# Nanobody mutations against a YdgH/BhsA/McbA-like domain-containing protein

Target sequence: MQQFAKGSVPAGYSEIGHVSVSGQATLNDVEKALEAKAAELGGDAIVITAAGGDNKMHGNAIVYKADA

Starting nanobody: EVQLVESGGGLVQPGGSLTLSCAASGFTSDYYDDAWYRQAPGKKRELVAGINLFGRTNYMDSVKGRFTISRDNAKNSVYLQMNSLRAEDTAVYYCARYEFYYDSDYVYEHWGQGTLVTVSS

The predicted pose of the binder on its target:
Amino acid sequence: MQQFAKGSVPAGYSEIGHVSVSGQATLNDVEKALEAKAAELGGDAIVITAAGGDNKMHGNAIVYKADA
Amino acid sequence: EVQLVESGGGLVQPGGSLTLSCAASGFTSDYYDDAWYRQAPGKKRELVAGINLFGRTNYMDSVKGRFTISRDNAKNSVYLQMNSLRAEDTAVYYCARYEFYYDSDYVYEHWGQGTLVTVSS
């Protein structure tokens, strides 16, 4: 799963959806869960749009797919 | 007051190397993306390299294999290692930071003042 920084999505990718996770123990768990949800959508890449929390971490991402 | 301050620019010969530094201060979020952009005279500003909050990196095609972005969160600094420099790399290089917050889809964008890199024999 490719990850792009905000504002760094290259040409040839199209947004296909948004994913969210919550209740995660760590930031690493947020990363893995977001990638897993993006893969379920058939995505090739994500941009993280929100991440945070203390003991109950959450995250949001935009899911992209490489154009054919 | 948030600040991004670039340094390390200068004059270098083709094939040479240069390390740019970006010192960040005053930022309150622990979650952010960082990037280096450049702008040559008469051209549009273009992305050079990005590093996201998880440390994943991406590069424009023309610099892949030559440039490396890195970040040291303990020093609040972002770096761009530039190797095998070419005349077309001549530009003002800007550091940018995108801050995230828990309860907002709004991302706060910040820019440095730029540092000049000139590649000339």
């Amino acid at each position: 799963m490719q990850q792009f920084a905000k504002g760094s999505v290259p040409a040839g990718y199209s947004e296909i959806g948004h994913v969210s996770v919550s209740g995660q123990a760590t930031l690493n768990d947020v990363e893995k869960a977001l990638e897993a949800k993006a893969a379920e959508l058939g995505g090739d890449a994500i941009v993280i749009t929100a991440a945070g929390g203390d003991n109950k971490m959450h995250g949001n991402a935009i899911v992209y797919k490489a154009d054919a | 007051e948030v600040q991004l301050v670039e340094s390390g620019g200068g004059l270098v010969q083709p094939g040479g190397s240069l390390t740019l530094s970006c010192a960040a201060s005053g930022f309150t979020s622990d979650y952010y993306d960082d990037a280096w952009y450049r702008q040559a005279p008469g051209k549009k500003r273009e992305l050079v390299a990005g590093i996201n909050l998880f440390g994943r990196t991406n590069y424009m095609d023309s610099v892949k294999g030559r440039f490396t972005i890195s970040r040291d969160n303990a020093k609040n600094s972002v770096y761009l290692q530039m190797n095998s420099l070419r005349a077309e790399d001549t530009a003002v290089y800007y550091c940018a930071r995108y801050e995230f917050y828990y309860d907002s889809d709004y991302v706060y964008e910040h820019w440095g003042q730029g540092t000049l890199v000139t590649v000339s024999s």

The site spans the target's N-terminal loop (Gln3 to Ser8), a helix bearing Leu27 and Glu31, and a strand region from Ile48 to His58. A structure prediction model supplies every structure and binding outcome here; none is measured.

Numbering is sequential along each chain, not by an antibody scheme. Each design mutates the template, meaning the best nanobody so far.

## Arg56Glu and Tyr102Phe

Binder Arg56 in CDR2 touches target Gln3 and forms a salt bridge with Glu31. Binder Tyr102 in CDR3 contacts target Gly52, Gly53 and His58. Would these mutations hurt the binder's grip?

Result: Yes, predicted binding is far weaker, with no reliable pose. Repulsion between the new glutamate and target Glu31 is plausible, though neither mutation is isolated.

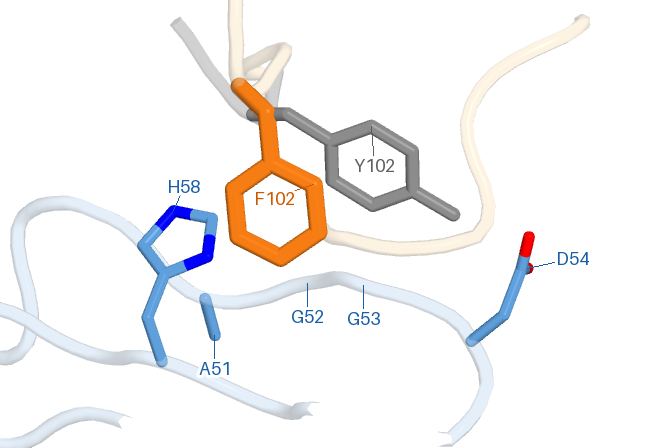
Tyr102Phe overlaid on the template's pose near target Gly53 and His58, with the old side chain gray, the new orange and target residues blue. Each close-up shows one of several predicted models, with close polar atoms joined by dashes; the text counts only contacts that most of the models share.

## Asn52Thr and Tyr102Arg

Binder Asn52 in CDR2 hydrogen-bonds to target Gln3 and touches Ala5, while binder Tyr102 rests against target Gly52, Gly53 and His58. What's the binding verdict?

Result: Indifferent, with no real predicted change. Both positions keep their hydrogen bonds, to target Gln3 and His58, which may explain why losing the ring's packing is tolerated.

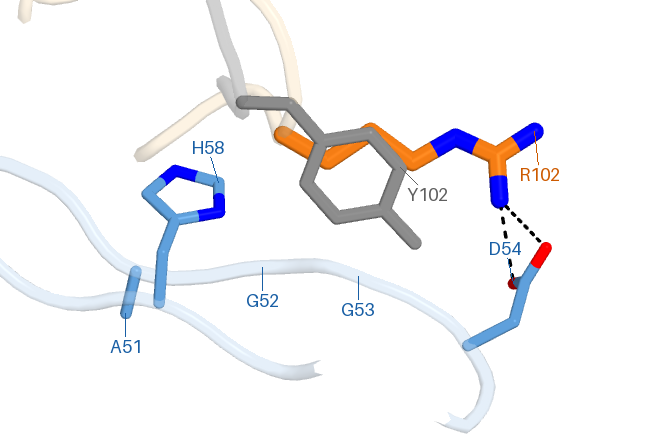
Tyr102Arg beside target Gly53, Asp54 and His58.

## Asn52Tyr and Phe54Lys

Binder Asn52 bonds to target Gln3, and its CDR2 neighbor Phe54 lies against target Leu27, Glu31 and Ile48. Does this design outperform the template?

Result: No, it is predicted to underperform badly, and its placement is uncertain. Crowding by tyrosine or loss of the phenyl ring could be responsible.

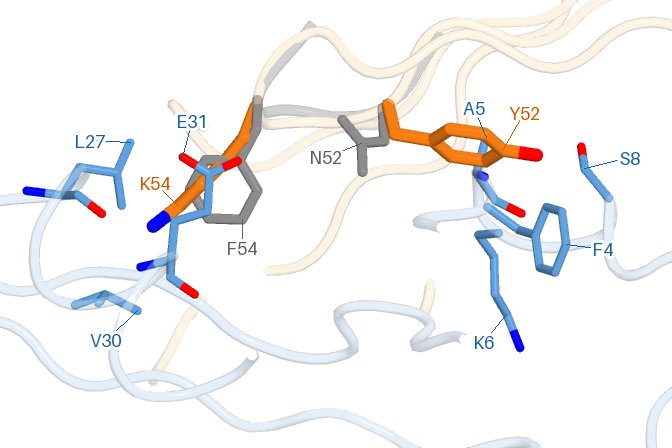
Asn52Tyr and Phe54Lys overlaid on the template's pose near target Ala5, Leu27 and Glu31.

## Asn58Asp

Binder Asn58 in CDR2 touches target Phe4. Would aspartate loosen the grip?

Result: No, binding is expected to hold steady. Aspartate keeps that contact and adds hydrogen bonds to target Ser8 and the Ala5 backbone, perhaps only repaying the cost of shedding water from its charge.

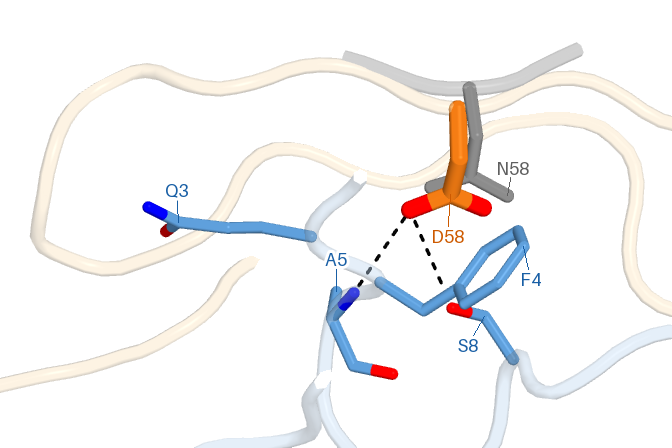
Asn58Asp beside target Phe4, Ala5 and Ser8.

## Tyr98Arg

Binder Tyr98 in CDR3 leans on target Lys6. What's the verdict on arginine?

Result: Indifferent, with similar predicted binding. Arginine still touches target Lys6; both side chains are flexible and may hold their positive tips apart.

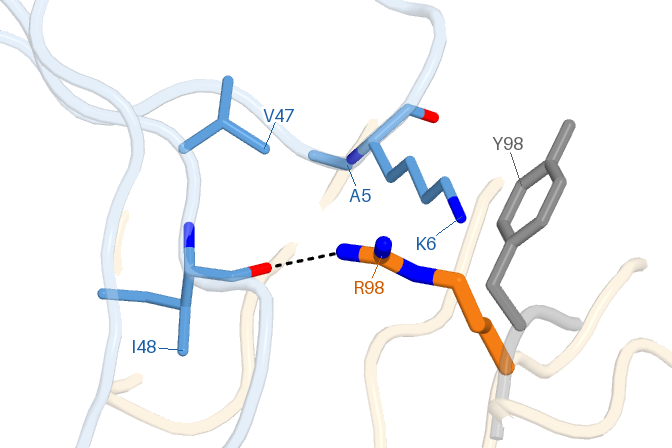
Tyr98Arg beside target Lys6 and Ile48.

## Phe54Lys

Binder Phe54 covers target Leu27, Glu31 and Ile48. Does lysine alone beat the template?

Result: No, computed binding falls far short, and no dependable pose emerges. Although lysine could pair with target Glu31, the hydrophobic residues alongside probably need a nonpolar partner.

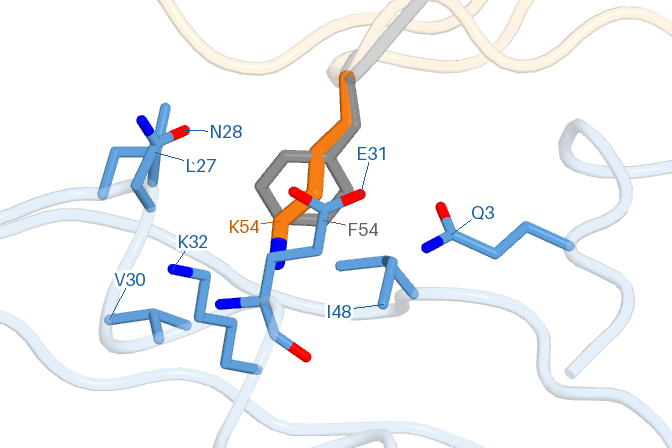
Phe54Lys overlaid on the template's pose near target Leu27, Glu31 and Ile48.

## Leu53Val and Tyr102Phe

Binder Leu53 in CDR2 touches target Ile48, and binder Tyr102 contacts target Gly52, Gly53 and His58. Would trimming both hurt?

Result: No, modelled binding holds steady. Valine reaches target Ile48 and Ala51, while phenylalanine stays against Gly53 and His58 without the backbone hydrogen bond. These conservative mutations apparently preserve enough packing.

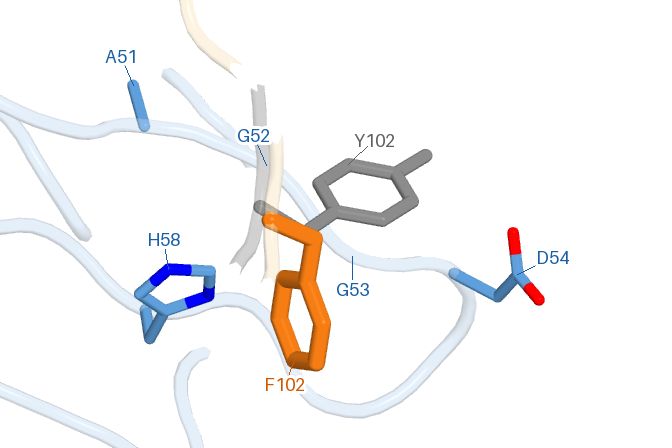
Tyr102Phe beside target Gly53 and His58.

## Phe54Arg and Arg56Ser

Binder Phe54 meets target Leu27, Glu31 and Ile48, and binder Arg56 pairs with that same glutamate. What's the binding verdict?

Result: Unfavorable, with far weaker predicted binding and no trustworthy pose. An arginine at position 54 seemingly cannot replace both the ring and the original salt bridge.

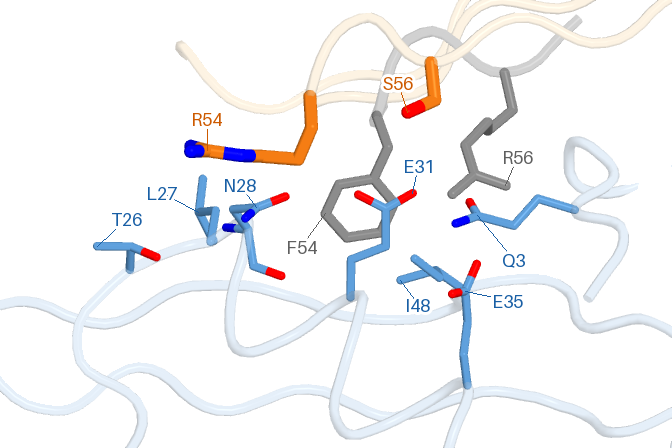
Phe54Arg and Arg56Ser near target Leu27, Glu31 and Glu35.

## Phe54Lys and Ser104His

Binder Phe54 sits on the target's hydrophobic patch, while Ser104 in CDR3 only grazes target Thr49 and Ala50. Does this pair outperform the template?

Result: No, it fares far worse in the prediction and cannot be placed reliably. Phe54Lys alone does similar damage, and histidine offers no evident rescue.

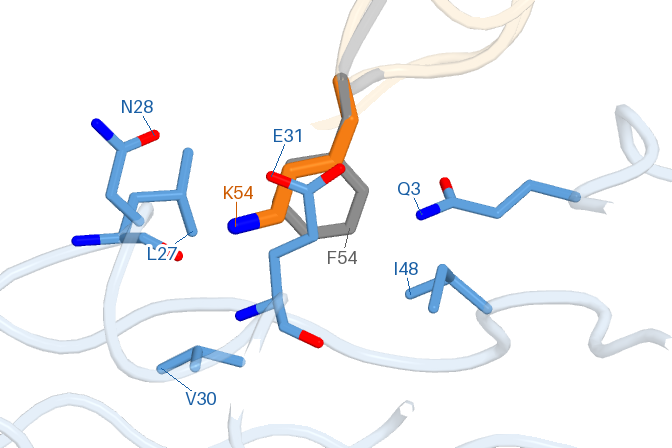
Phe54Lys overlaid on the template's pose near target Leu27 and Ile48.

## Tyr98Leu

Binder Tyr98 contacts target Lys6. Would leucine weaken the hold?

Result: No, predicted binding stays level. Leucine keeps the contact, suggesting that an aromatic ring is unnecessary here.

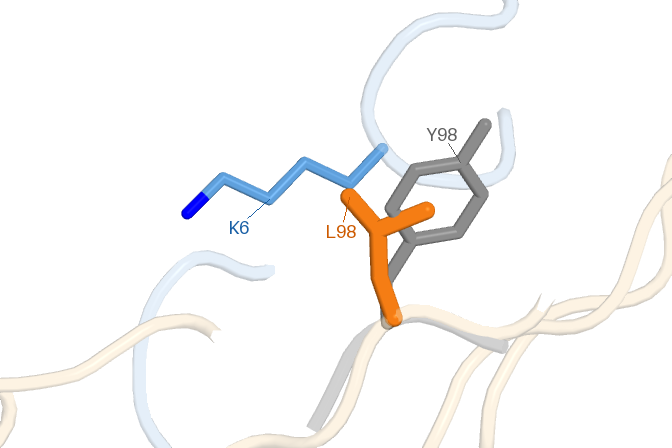
Tyr98Leu beside target Lys6.

## Tyr102Arg and Asp103Tyr

Binder Tyr102 touches target Gly52, Gly53 and His58, whereas its CDR3 neighbor Asp103 has no consistent partner. What's the verdict?

Result: Favorable, with stronger predicted binding, and this design becomes the template. Binder Arg102 makes a backbone-to-backbone hydrogen bond with target Gly53, and binder Tyr103 lies against target Asp54. Removing a negative charge near that aspartate may help, but neither mutation is tested alone.

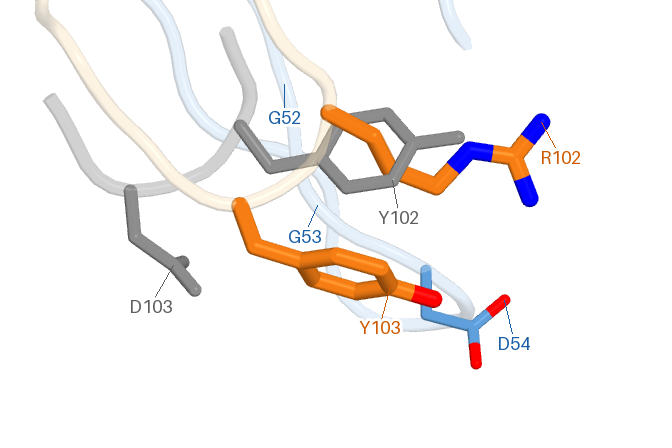
Tyr102Arg and Asp103Tyr near target Gly53 and Asp54, with the old binder overlaid on the new pose.

## Tyr31Leu and Tyr98Asp

Binder Tyr31 in CDR1 now touches only target Leu27, and binder Tyr98 meets target Lys6. Does this design surpass the template?

Result: Yes, it is predicted to bind better and becomes the template. Leucine contacts target Leu27 and Ala51, and aspartate forms a salt bridge with target Lys6. Binder Tyr108 also engages that lysine as binder Val107 loses its packing there. Charge pairing is a plausible contributor, though the mutations' shares are unknown.

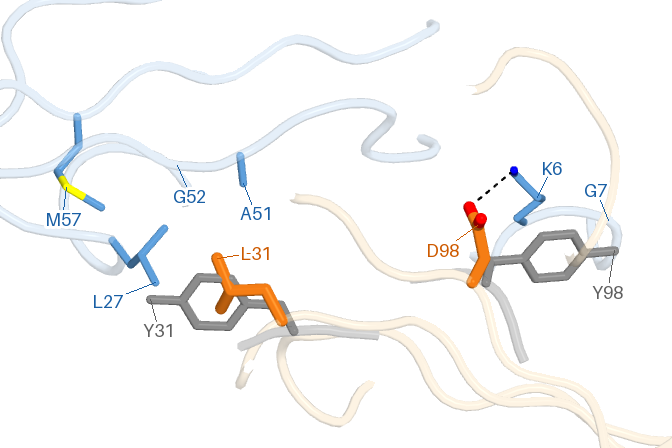
Tyr31Leu and Tyr98Asp near target Lys6, Leu27 and Ala51.

## Phe54Tyr

Binder Phe54 still covers target Leu27, Glu31 and Ile48. Would adding a hydroxyl hurt the grip?

Result: Yes, predicted binding weakens. Tyrosine keeps those contacts and bonds to the target's Leu27 backbone, but binder Tyr108 loses target Lys6. With binder Arg102 gaining contacts too, the cause is unclear; partly burying a hydroxyl may be costly.

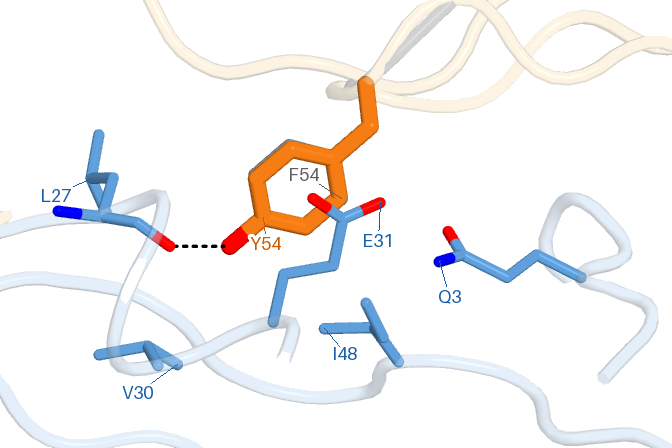
Phe54Tyr beside target Leu27, Glu31 and Ile48.

## Phe100Leu and Tyr108Thr

In CDR3, Phe100 lies along target Ile48, Thr49 and Ala50, while binder Tyr108 touches target Lys6 and bonds to its backbone. What's the binding verdict?

Result: Unfavorable, with much weaker computed binding and no reliable pose. Threonine may be too short to reach target Lys6, though either mutation could contribute.

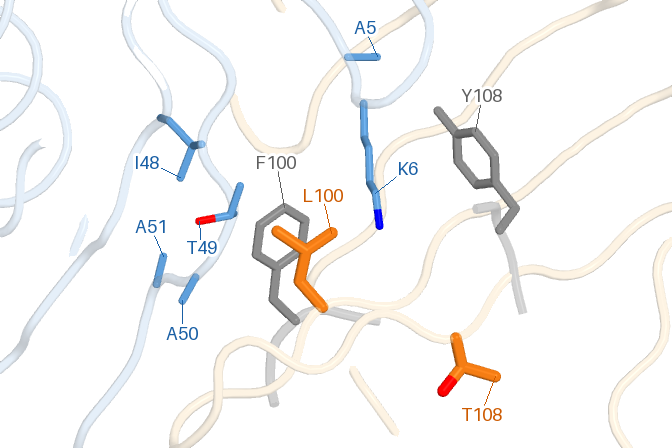
Phe100Leu and Tyr108Thr near target Lys6, Ile48 and Thr49.

## Arg56Glu and Val107Ile

Binder Arg56 touches target Gln3 and pairs with Glu31, while Val107 in CDR3 merely brushes target Lys6. Does this pair outperform the template?

Result: No, predicted binding is far poorer. Isoleucine reaches target Thr49, but the new glutamate sits near target Glu31, and binder Asp98 loses its salt bridge. Both designs containing Arg56Glu drop sharply, consistent with charge repulsion.

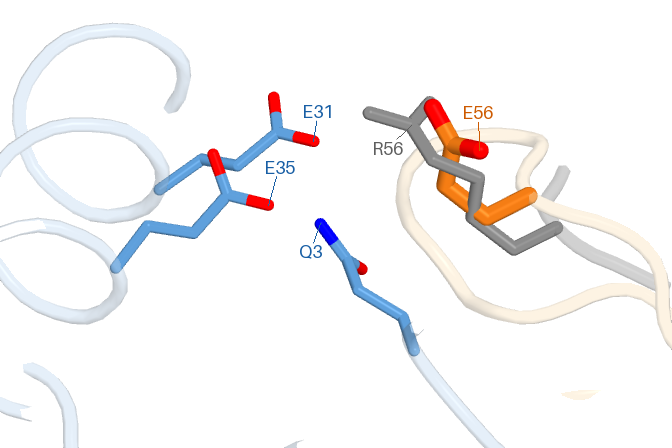
Arg56Glu beside target Gln3, Glu31 and Glu35.

## Phe100Val

Binder Phe100 contacts target Ile48, Thr49 and Ala50. Would the smaller valine hurt the grip?

Result: No, predicted binding improves, and this design becomes the template. Valine keeps those contacts, and binder Val107 gains a backbone hydrogen bond to target Lys6. A compact side chain may let CDR3 settle better against the strand.

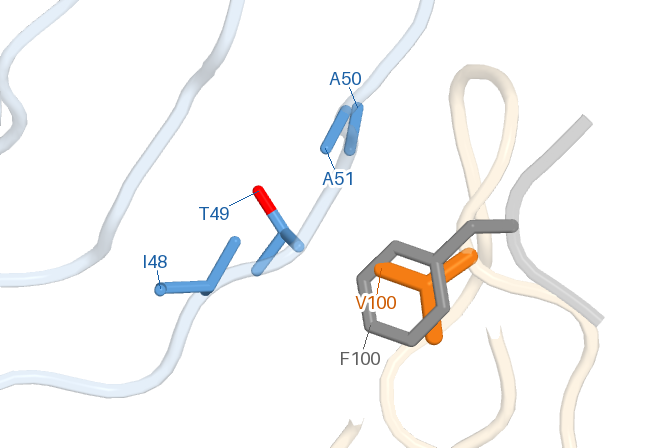
Phe100Val beside target Ile48, Thr49 and Ala50.

## Asp98Tyr and Tyr101Asp

Binder Asp98 pairs with target Lys6, while Tyr101 in CDR3 skims target Ala51 and His58. What's the verdict?

Result: Unfavorable, with far weaker predicted binding. Binder Asp101 gains a backbone hydrogen bond with target Ala51, but the salt bridge disappears, as does packing by binder Leu31 on target Leu27 and binder Tyr106 on target Ile62. The lost charge pair probably matters, although Tyr101Asp could also disturb the loop.

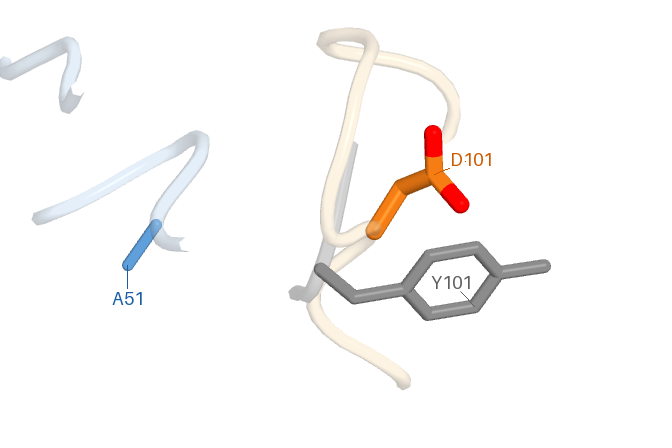
Tyr101Asp beside target Ala51.

## The overall best design

The best design carries Tyr31Leu, Tyr98Asp, Phe100Val, Tyr102Arg and Asp103Tyr, and is predicted to bind far better than the start.

Final sequence: EVQLVESGGGLVQPGGSLTLSCAASGFTSDLYDDAWYRQAPGKKRELVAGINLFGRTNYMDSVKGRFTISRDNAKNSVYLQMNSLRAEDTAVYYCARDEVYRYSDYVYEHWGQGTLVTVSS

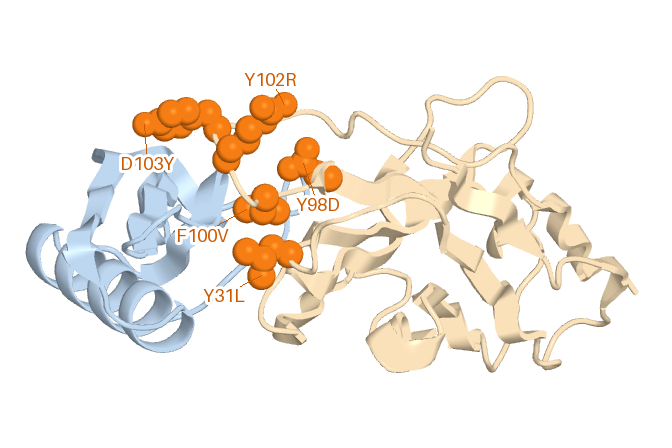
The final complex, with the target pale blue, the binder pale orange and side chains that differ from the start as orange spheres.

## What this target wants

The predictions favor nonpolar side chains over target Leu27 and the Ile48 to Ala51 strand, especially phenylalanine at binder position 54 and compact valine at 100, alongside leucines at 31 and 53. Around them, they favor complementary charges: binder Arg56 facing target Glu31 and Glu35, and binder Asp98 joining Tyr108 at target Lys6. Binder Arg102 and Tyr103 are favored as a pair, as are Leu31 and Asp98.

The predictions disfavor a positive charge or hydroxyl at binder position 54, designs with glutamate at 56, and the pairs Phe100Leu with Tyr108Thr and Asp98Tyr with Tyr101Asp. Extra hydrogen bonds alone do not guarantee stronger predicted binding.